Researcher: The target is an anti-sigma factor antagonist from Bacteria.
Target sequence: MELSEKKAGKVTVLTLDGRLDASSATDFKDTIKRLIGNNEKFLVIDMKDVTFVDSTGLGGLISCLRNINKANGEIKISSLRDDVRAIFELTRLHSLFEIFHDEQTAVAHFED
Starting binder: SNVVGGGGDGSLKERILRMLEEAMKNLKEFMKDLDDLLEDVEKAIKKHADDDGDELKDLKKMKKNIKEPKKAVHKLMKAVKKLIKLVQ

A model of the two together, with the target as the first chain:
């Protein structure tokens, strides 16, 4: 899985490309910890190019939510593909995460 | 359907059982992740027990919201357990 970062004001957009599963969850979690350590605690996780998610990958998202909460930050998710969104709905994770259609909308909601 | 030419991977039934057991293991780990999140929230609620502001209200809302994925994962685990019994 490839990870890329860009800034949009106080918000850091982290784009995930590939599979969010057991093979990638550690790198994802380590990246979030590094961002928090650099005081980048307002995050959009852009999942437009995430092609697969399993329960280990979902656990990675929960770990990130825990770390962001401890840092008094906020995390939002954008651009879920239909098959990945179905997994979020099946597991009811939308009760824990704000999910937006696109990155720009997610970033804009940090201004509200 | 009952005849499987095998090279050390076991029967089709045993492959299906291994897949279901791995799914159960993964669901248990995800449930633990949710329990860890809930524990964080419960500790934060105790830390702010004397507060009457919005922070305590938000924490109680998150505690309530965690129940939904926990219930969903528990239901999935029951379904996987039922499938394991049917295959055995």
């Amino acid at each position: 899985m490839e990870l890329s970062e860009k800034k949009a004001g106080k918000v850091t957009v982290l784009t995930l490309d590939g599979r969010l599963d057991a093979s990638s969850a550690t790198d994802f979690k380590d990246t979030i910890k590094r961002l928090i350590g650099n005081n980048e605690k307002f995050l959009v996780i852009d999942m437009k190019d995430v092609t697969f998610v399993d329960s280990t990958g979902l656990g990675g998202l929960i770990s990130c939510l825990r770390n962001i909460n401890k840092a008094n930050g906020e995390i939002k998710i954008s651009s879920l593909r239909d098959d990945v969104r179905a997994i979020f709905e099946l597991t009811r994770l939308h009760s824990l995460f704000e999910i937006f259609h696109d990155e720009q909308t997610a970033v804009a909601h940090f201004e509200d | 359907s009952n005849v499987v030419g095998g090279g050390g991977d076991g029967s089709l039934k045993e492959r299906i059982l291994r897949m279901l057991e791995e799914a159960m293991k993964n669901l248990k780990e995800f449930m633990k992740d949710l329990d860890d999140l809930l524990e964080d929230v419960e500790k934060a609620i105790k830390k702010h027990a004397d507060d009457d502001g919005d922070e305590l209200k938000d924490l109680k809302k998150m505690k309530k919201n965690i129940k939904e994925p926990k219930k969903a994962v528990h239901k999935l685990m029951k379904a996987v357990k039922k499938l394991i019994k049917l295959v055995q």
Every result here, structure or ranking, comes from a prediction model's scoring of the interface, and no experiment has confirmed any of it. The first mutant is F30M/L37Y/D40I, all on the binder's helix 1. How does it fare?

Modeller: It ranks far worse than the starting design, which stays the working design. Phe30 rests on the target's Leu58, Gly59, Ile62 and Leu93, Leu37 covers Ile62, Leu65 and Arg66, and Asp40 forms salt bridges with Arg66 and Lys70. With all three changed, the model finds no docking it trusts. Ile40 has no charge to offer those two basic residues, which probably hurts, but the mutations can't be separated.

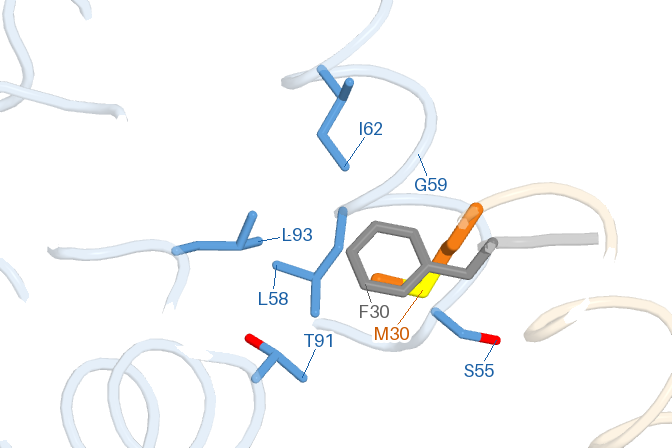
F30M, with the old side chain in gray, the new one in orange and target residues Ser55, Leu58, Gly59, Ile62, Thr91 and Leu93 in blue. These views use one predicted model apiece and draw its polar contacts as dashes; the text counts only contacts that most of the models share.

Researcher: Next is D40S/A72L/L76V, one mutation on helix 1 and two on helix 2. What happens?

Modeller: The calculation strongly disfavors it, and the working design is unchanged. Ala72 sits against the target's Thr91 and Arg92, and Leu76 against Leu90, while Asp40 holds its salt bridges. The mutant has no reliable predicted placement on the target. Leucine is much bulkier than alanine, so crowding at position 72 is one possible reason.

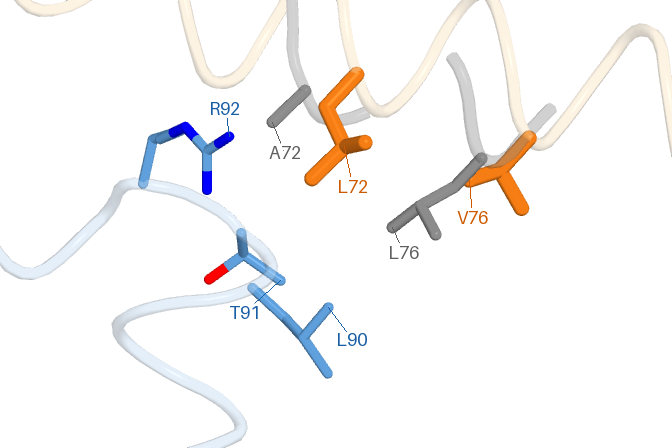
A72L and L76V, beside target residues Leu90, Thr91 and Arg92.

Researcher: And F30I/D36Q/P69K, which touches both helices?

Modeller: This one is expected to reduce affinity by a large margin, so it is set aside. The binder lands in a different pose. Ile30 only grazes the target's Leu90, and Gln36 and Lys69 have no lasting contact. Before, Asp36 paired with Arg66, and Pro69 lay on Arg92 and Leu96. A likely factor is that glutamine cannot replace aspartate's charge.

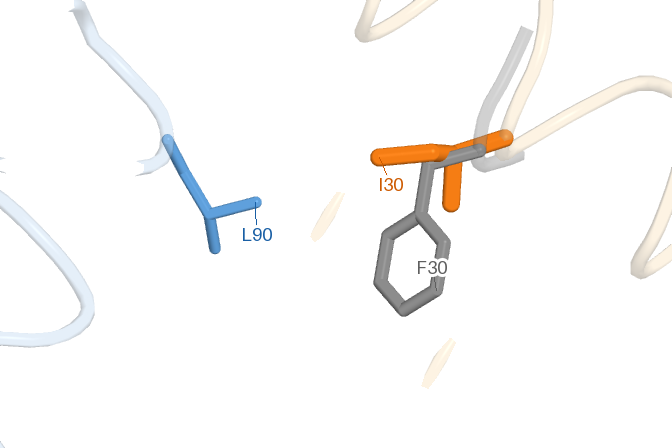
F30I, with the old binder laid onto the new pose, near target residue Leu90.

Researcher: The next mutant is L37W/E68M/L76R. Helix 1 gets a larger aromatic, and helix 2 gets two new side chains. Where does it rank?

Modeller: Far worse, and the working design stands. Leu37 and Leu76 both make apolar contacts, Leu76 with the target's Leu90, while Glu68 touches Ser95. No dependable pose survives the swap. Arg76 would put a positive charge beside Leu90, presumably a poor match, though Trp37 and Met68 may share the blame.

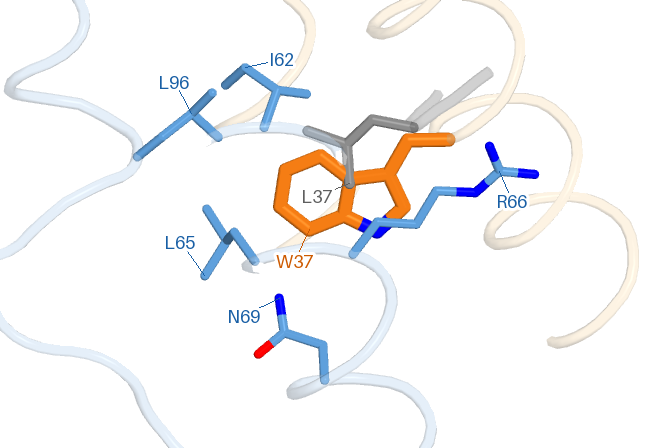
L37W, among target residues Ile62, Leu65, Arg66, Asn69 and Leu96.

Researcher: F30Y/D36Q/L37Y changes only helix 1. Does the calculation favor it?

Modeller: It is heavily disfavored, and nothing carries forward. All three positions contact the target in the working design: Phe30 on the Leu58 and Ile62 surface, Asp36 in its salt bridge with Arg66, and Leu37 between Ile62 and Arg66. The mutant's docking is too uncertain to read new contacts. Loss of the charge facing Arg66 may contribute again.

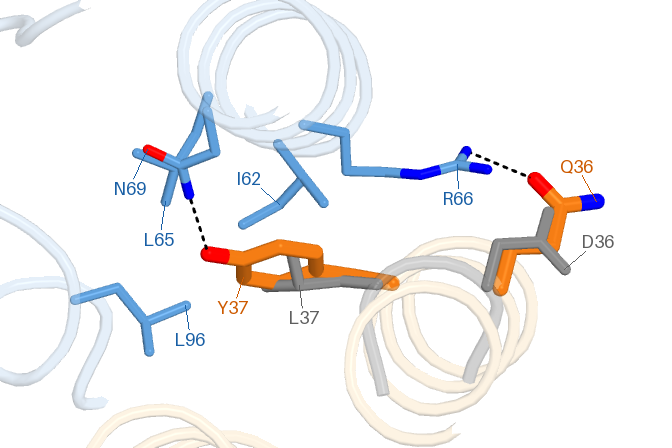
L37Y and D36Q, among target residues Ile62, Leu65, Arg66, Asn69 and Leu96.

Researcher: Now F30L/N65D, a smaller apolar side chain on helix 1 and an acid on helix 2.

Modeller: This mutant ranks worse, though not by the wide margins seen so far, and the working design remains. Leu30 keeps the target's Leu58 and gains Ser55, but gives up Gly59, Ile62 and Leu93, as might be expected of a smaller side chain. Asn65 had bonded to Ser95 through both its backbone and its side chain; Asp65 keeps only the backbone bond. Asn26 also loses its backbone hydrogen bond to Ser55.

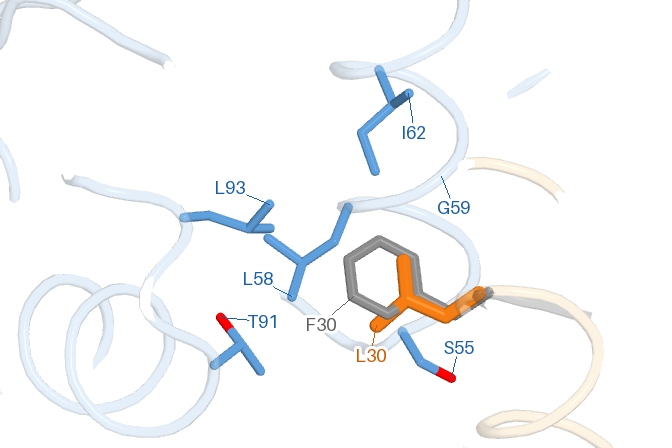
F30L, beside target residues Ser55, Leu58, Gly59, Ile62, Thr91 and Leu93.

Researcher: What about L34Q/L76V, with one apolar contact changed on each helix?

Modeller: It is expected to reduce affinity greatly, so the working design holds. Leu34 sits on the target's Ile62 and Leu76 on Leu90. In the mutant neither position can be placed with confidence. Polar Gln34 is probably a poor partner for Ile62, but the pair doesn't show which mutation matters more.

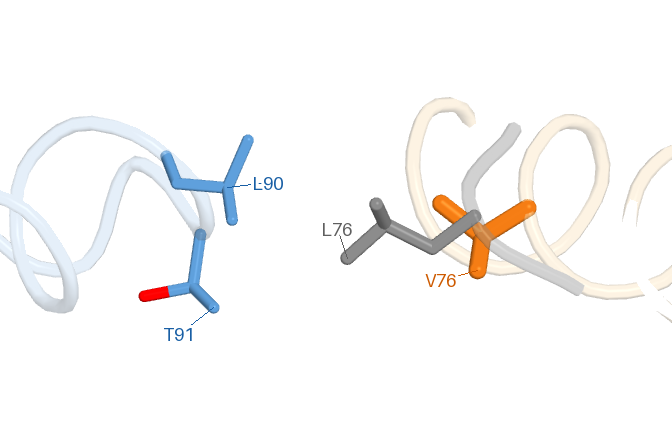
L76V, with the mutant laid onto the earlier design's pose, near target residues Leu90 and Thr91.

Researcher: N26Y/L37Y puts two tyrosines on helix 1. How does it rank?

Modeller: Far worse, and it is not kept, yet the contacts don't readily say why. Tyr37 keeps the target's Ile62, Leu65 and Arg66, and adds Leu96 and a hydrogen bond to Asn69. Tyr26 touches Ser55 but loses Asn26's backbone hydrogen bond to it, and the binder's Asn65 no longer sits against Ser95. Those losses look small beside the size of the drop.

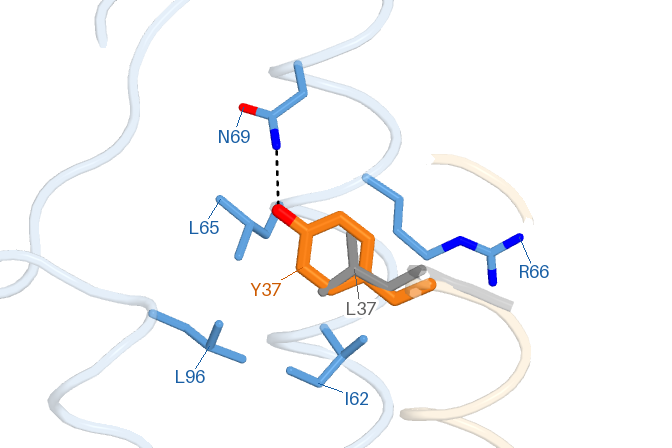
L37Y, among target residues Ile62, Leu65, Arg66, Asn69 and Leu96.

Researcher: D33Q/L76V comes next, with a neutral side chain on helix 1 and a shorter one on helix 2.

Modeller: The calculation disfavors it strongly, and the working design is unchanged. Gln33 still covers the target's Gly59 and Ile62, just as Asp33 did. Val76, however, has no stable contact where Leu76 met Leu90, and nearby Ala72 loses Arg92. Valine's smaller side chain may explain the missing contact, but D33Q could still account for part of the result.

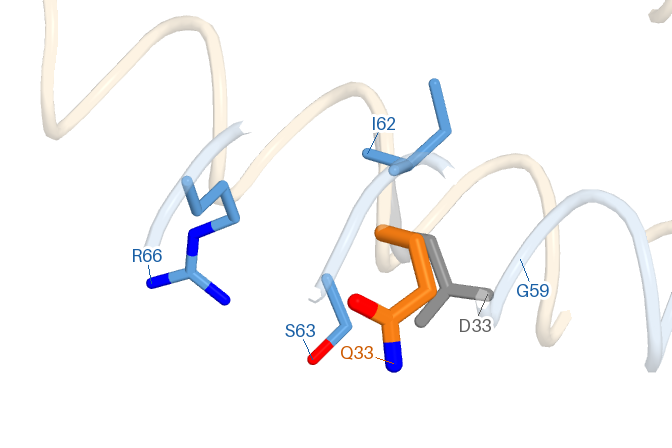
D33Q, beside target residues Gly59, Ile62, Ser63 and Arg66.

Researcher: And N65T/L76Q, both on helix 2?

Modeller: It too ranks far worse and is dropped. Thr65 makes only slight contact with the target's Ser95 and Leu96, losing both of Asn65's hydrogen bonds. Gln76 does gain a hydrogen bond to the backbone of Leu90, but it gives up Leu76's apolar contact there. That trade may be a poor one, though N65T is just as open to suspicion.

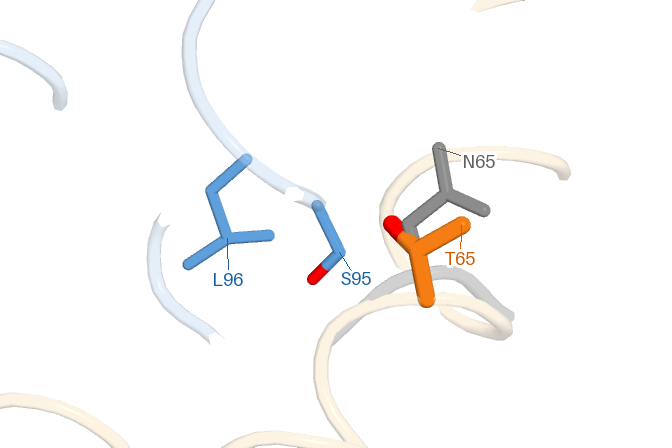
N65T, beside target residues Ser95 and Leu96.

Researcher: N26G/D33E/P69S spans the start of helix 1, its middle, and helix 2. What does the prediction say?

Modeller: It ranks better and becomes the working design. Gly26 keeps the backbone hydrogen bond to the target's Ser55. Glu33 holds Gly59 and Ile62 and adds Ser63, plausibly because it is longer than aspartate. Ser69 swaps Pro69's contacts with Arg92 and Leu96 for a hydrogen bond to the backbone of Thr91. Leu27 and Glu29 also gain bonds, to Ser55 and Thr56, while Asp40 loses Lys70 and Asn65 its backbone bond. No single mutation can claim the gain.

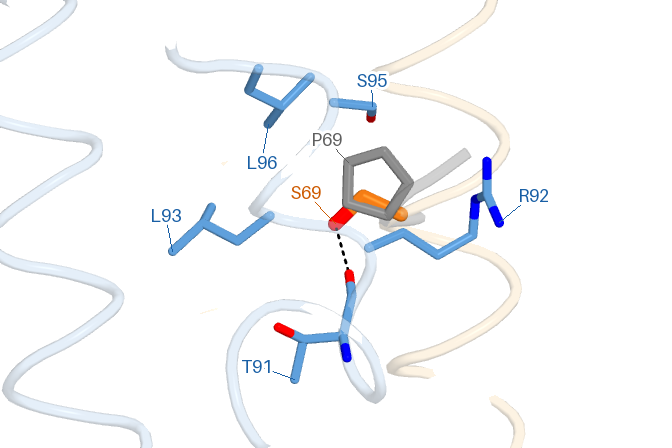
P69S, among target residues Thr91, Arg92, Leu93, Ser95 and Leu96.

Researcher: From that new working design, L37Q/E68S/S69N adds polar side chains on both helices. The result?

Modeller: The mutant is expected to reduce affinity sharply, so it is not carried forward. The pose shifts. Gln37 trades Leu37's contacts with Ile62, Leu65 and Arg66 for a hydrogen bond to the target's Asn69. Ser68 has no lasting contact, and the binder's Asn69 merely brushes the target's Asn69 instead of bonding to Thr91. Glutamine's polarity probably suits the apolar surface under Leu37 badly.

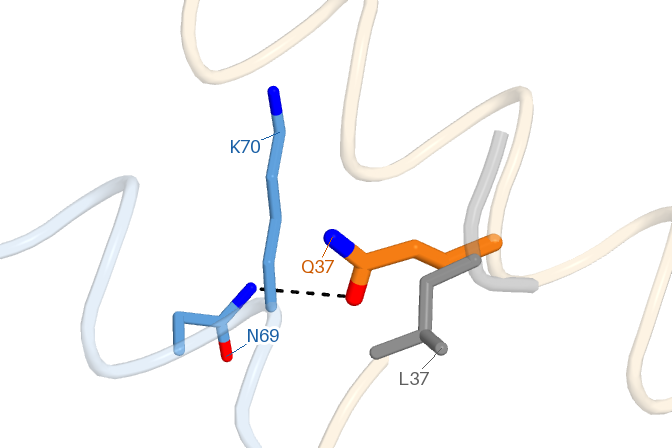
L37Q, with the old binder laid onto the new pose, near target residues Asn69 and Lys70.

Researcher: E29N/E33D/L37T makes three helix 1 side chains smaller. Where does that leave it?

Modeller: Far behind the working design, which stays. Glu29 bonds to the target's Thr56, Glu33 covers Gly59, Ile62 and Ser63, and Leu37 lies on Ile62, Leu65 and Arg66. The model offers no trustworthy docking for the mutant. Thr37 is probably too small to fill leucine's place, but the other two mutations are not cleared.

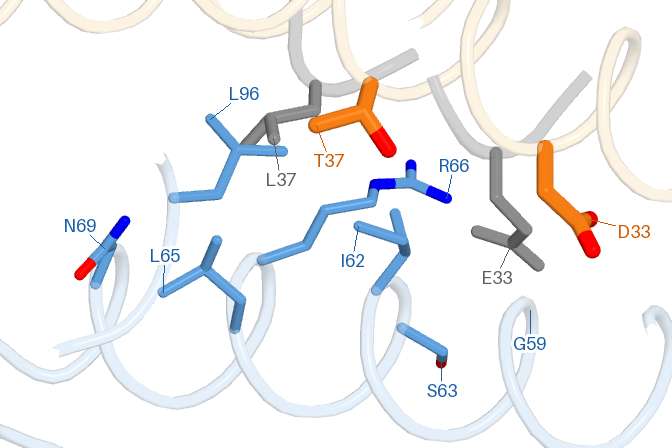
E33D and L37T, among target residues Gly59, Ile62, Ser63, Leu65, Arg66, Asn69 and Leu96.

Researcher: V3P/F30L/N65D brings back the earlier pair at 30 and 65, now in the new background and with a loop mutation. Does it rank differently?

Modeller: Yes, this time the combination is favored, and it becomes the working design. The contacts don't explain why. Leu30 keeps the target's Ser55 and Leu58 but loses Gly59, Ile62, Thr91 and Leu93. Asp65 still touches Ser95 without Asn65's hydrogen bond, and Met62 leaves Leu96. Position 3 meets no target residue before or after. The background and V3P both differ from the earlier test, so neither can be credited.

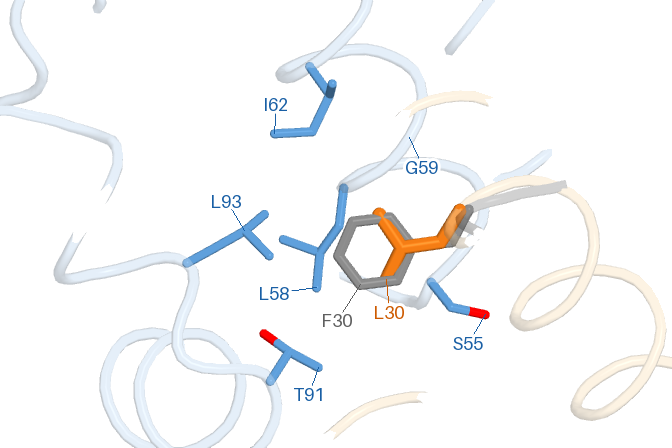
F30L, beside target residues Ser55, Leu58, Gly59, Ile62, Thr91 and Leu93.

Researcher: D36E/D65N lengthens an acid on helix 1 and restores asparagine on helix 2. Any effect?

Modeller: Practically none: it ranks about level, and the working design is kept. Glu36 maintains the contact and salt bridge with the target's Arg66, as expected when the negative charge is preserved. Asn65 regains its hydrogen bond to the backbone of Ser95, and Met62 returns to Leu96, yet neither lifts the ranking.

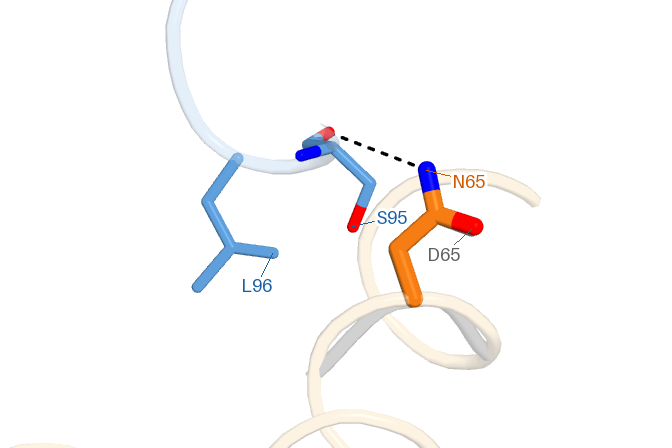
D65N, beside target residues Ser95 and Leu96.

Researcher: The last mutant is L27H/D35K, both on helix 1. How does it come out?

Modeller: It ranks better and is carried forward. Leu27 used its backbone to bond to the target's Ser55; His27 stays against that serine and hydrogen-bonds to it, a role that probably suits a polar side chain. Gly26 loses its own backbone bond there. Lys35, like Asp35, has no steady contact with the target, so its share of the gain is unknown.

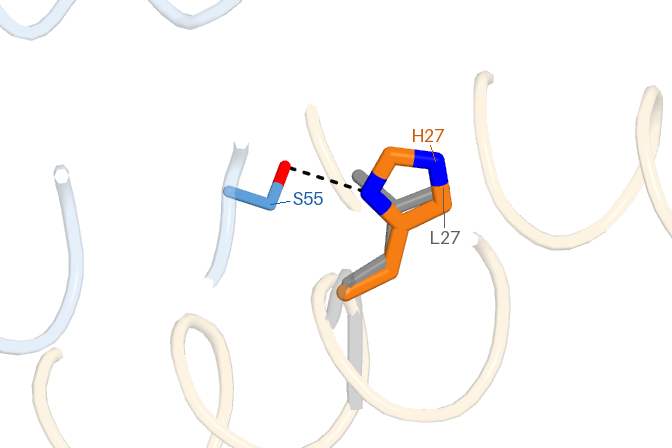
L27H, beside target residue Ser55.

Researcher: So which design ends up on top, and what does this target want from a binder?

Modeller: The last mutant is the overall best, and it ranks far better than the start.
Final design: SNPVGGGGDGSLKERILRMLEEAMKGHKELMKELKDLLEDVEKAIKKHADDDGDELKDLKKMKKDIKESKKAVHKLMKAVKKLIKLVQ

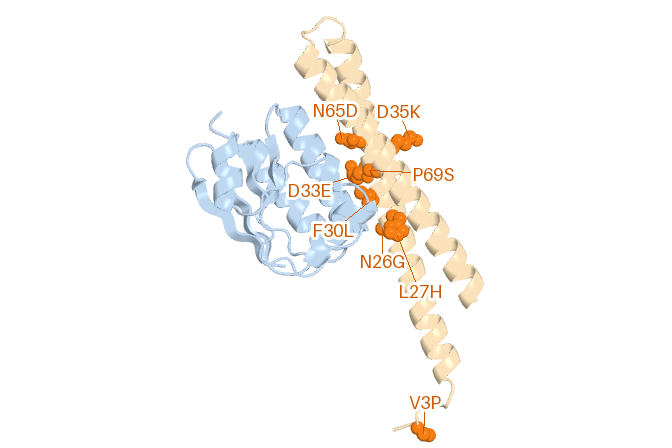
The whole final complex, with the target in pale blue, the binder in pale orange and the side chains that differ from the start as orange spheres.

Modeller: On helix 1, the predictions favor leucine at 34 and 37, against the target's Ile62, Leu65 and Arg66. Every replacement tried at 37, whether aromatic, polar or small, came in a mutant that ranked far worse. Position 30 wants an apolar side chain, but leucine's value there depends on its surroundings. Acids belong at 36 and 40, facing Arg66; at 36, aspartate and glutamate seem interchangeable, while glutamine appeared only in failures. Glu33 also pairs with Arg66 in the final model, and Glu29 and His27 offer polar contacts to Thr56 and Ser55.

On helix 2, the predictions favor leucine at 76 against Leu90, small Ala72 beside Thr91 and Arg92, and Ser69 bonding to the backbone of Thr91. Position 65 accepts asparagine or aspartate near Ser95. What to avoid is losing the acids that face Arg66, or placing polar, charged or shorter side chains at 76. Most of these mutations were tested together, so each lesson is a lead rather than a proven rule.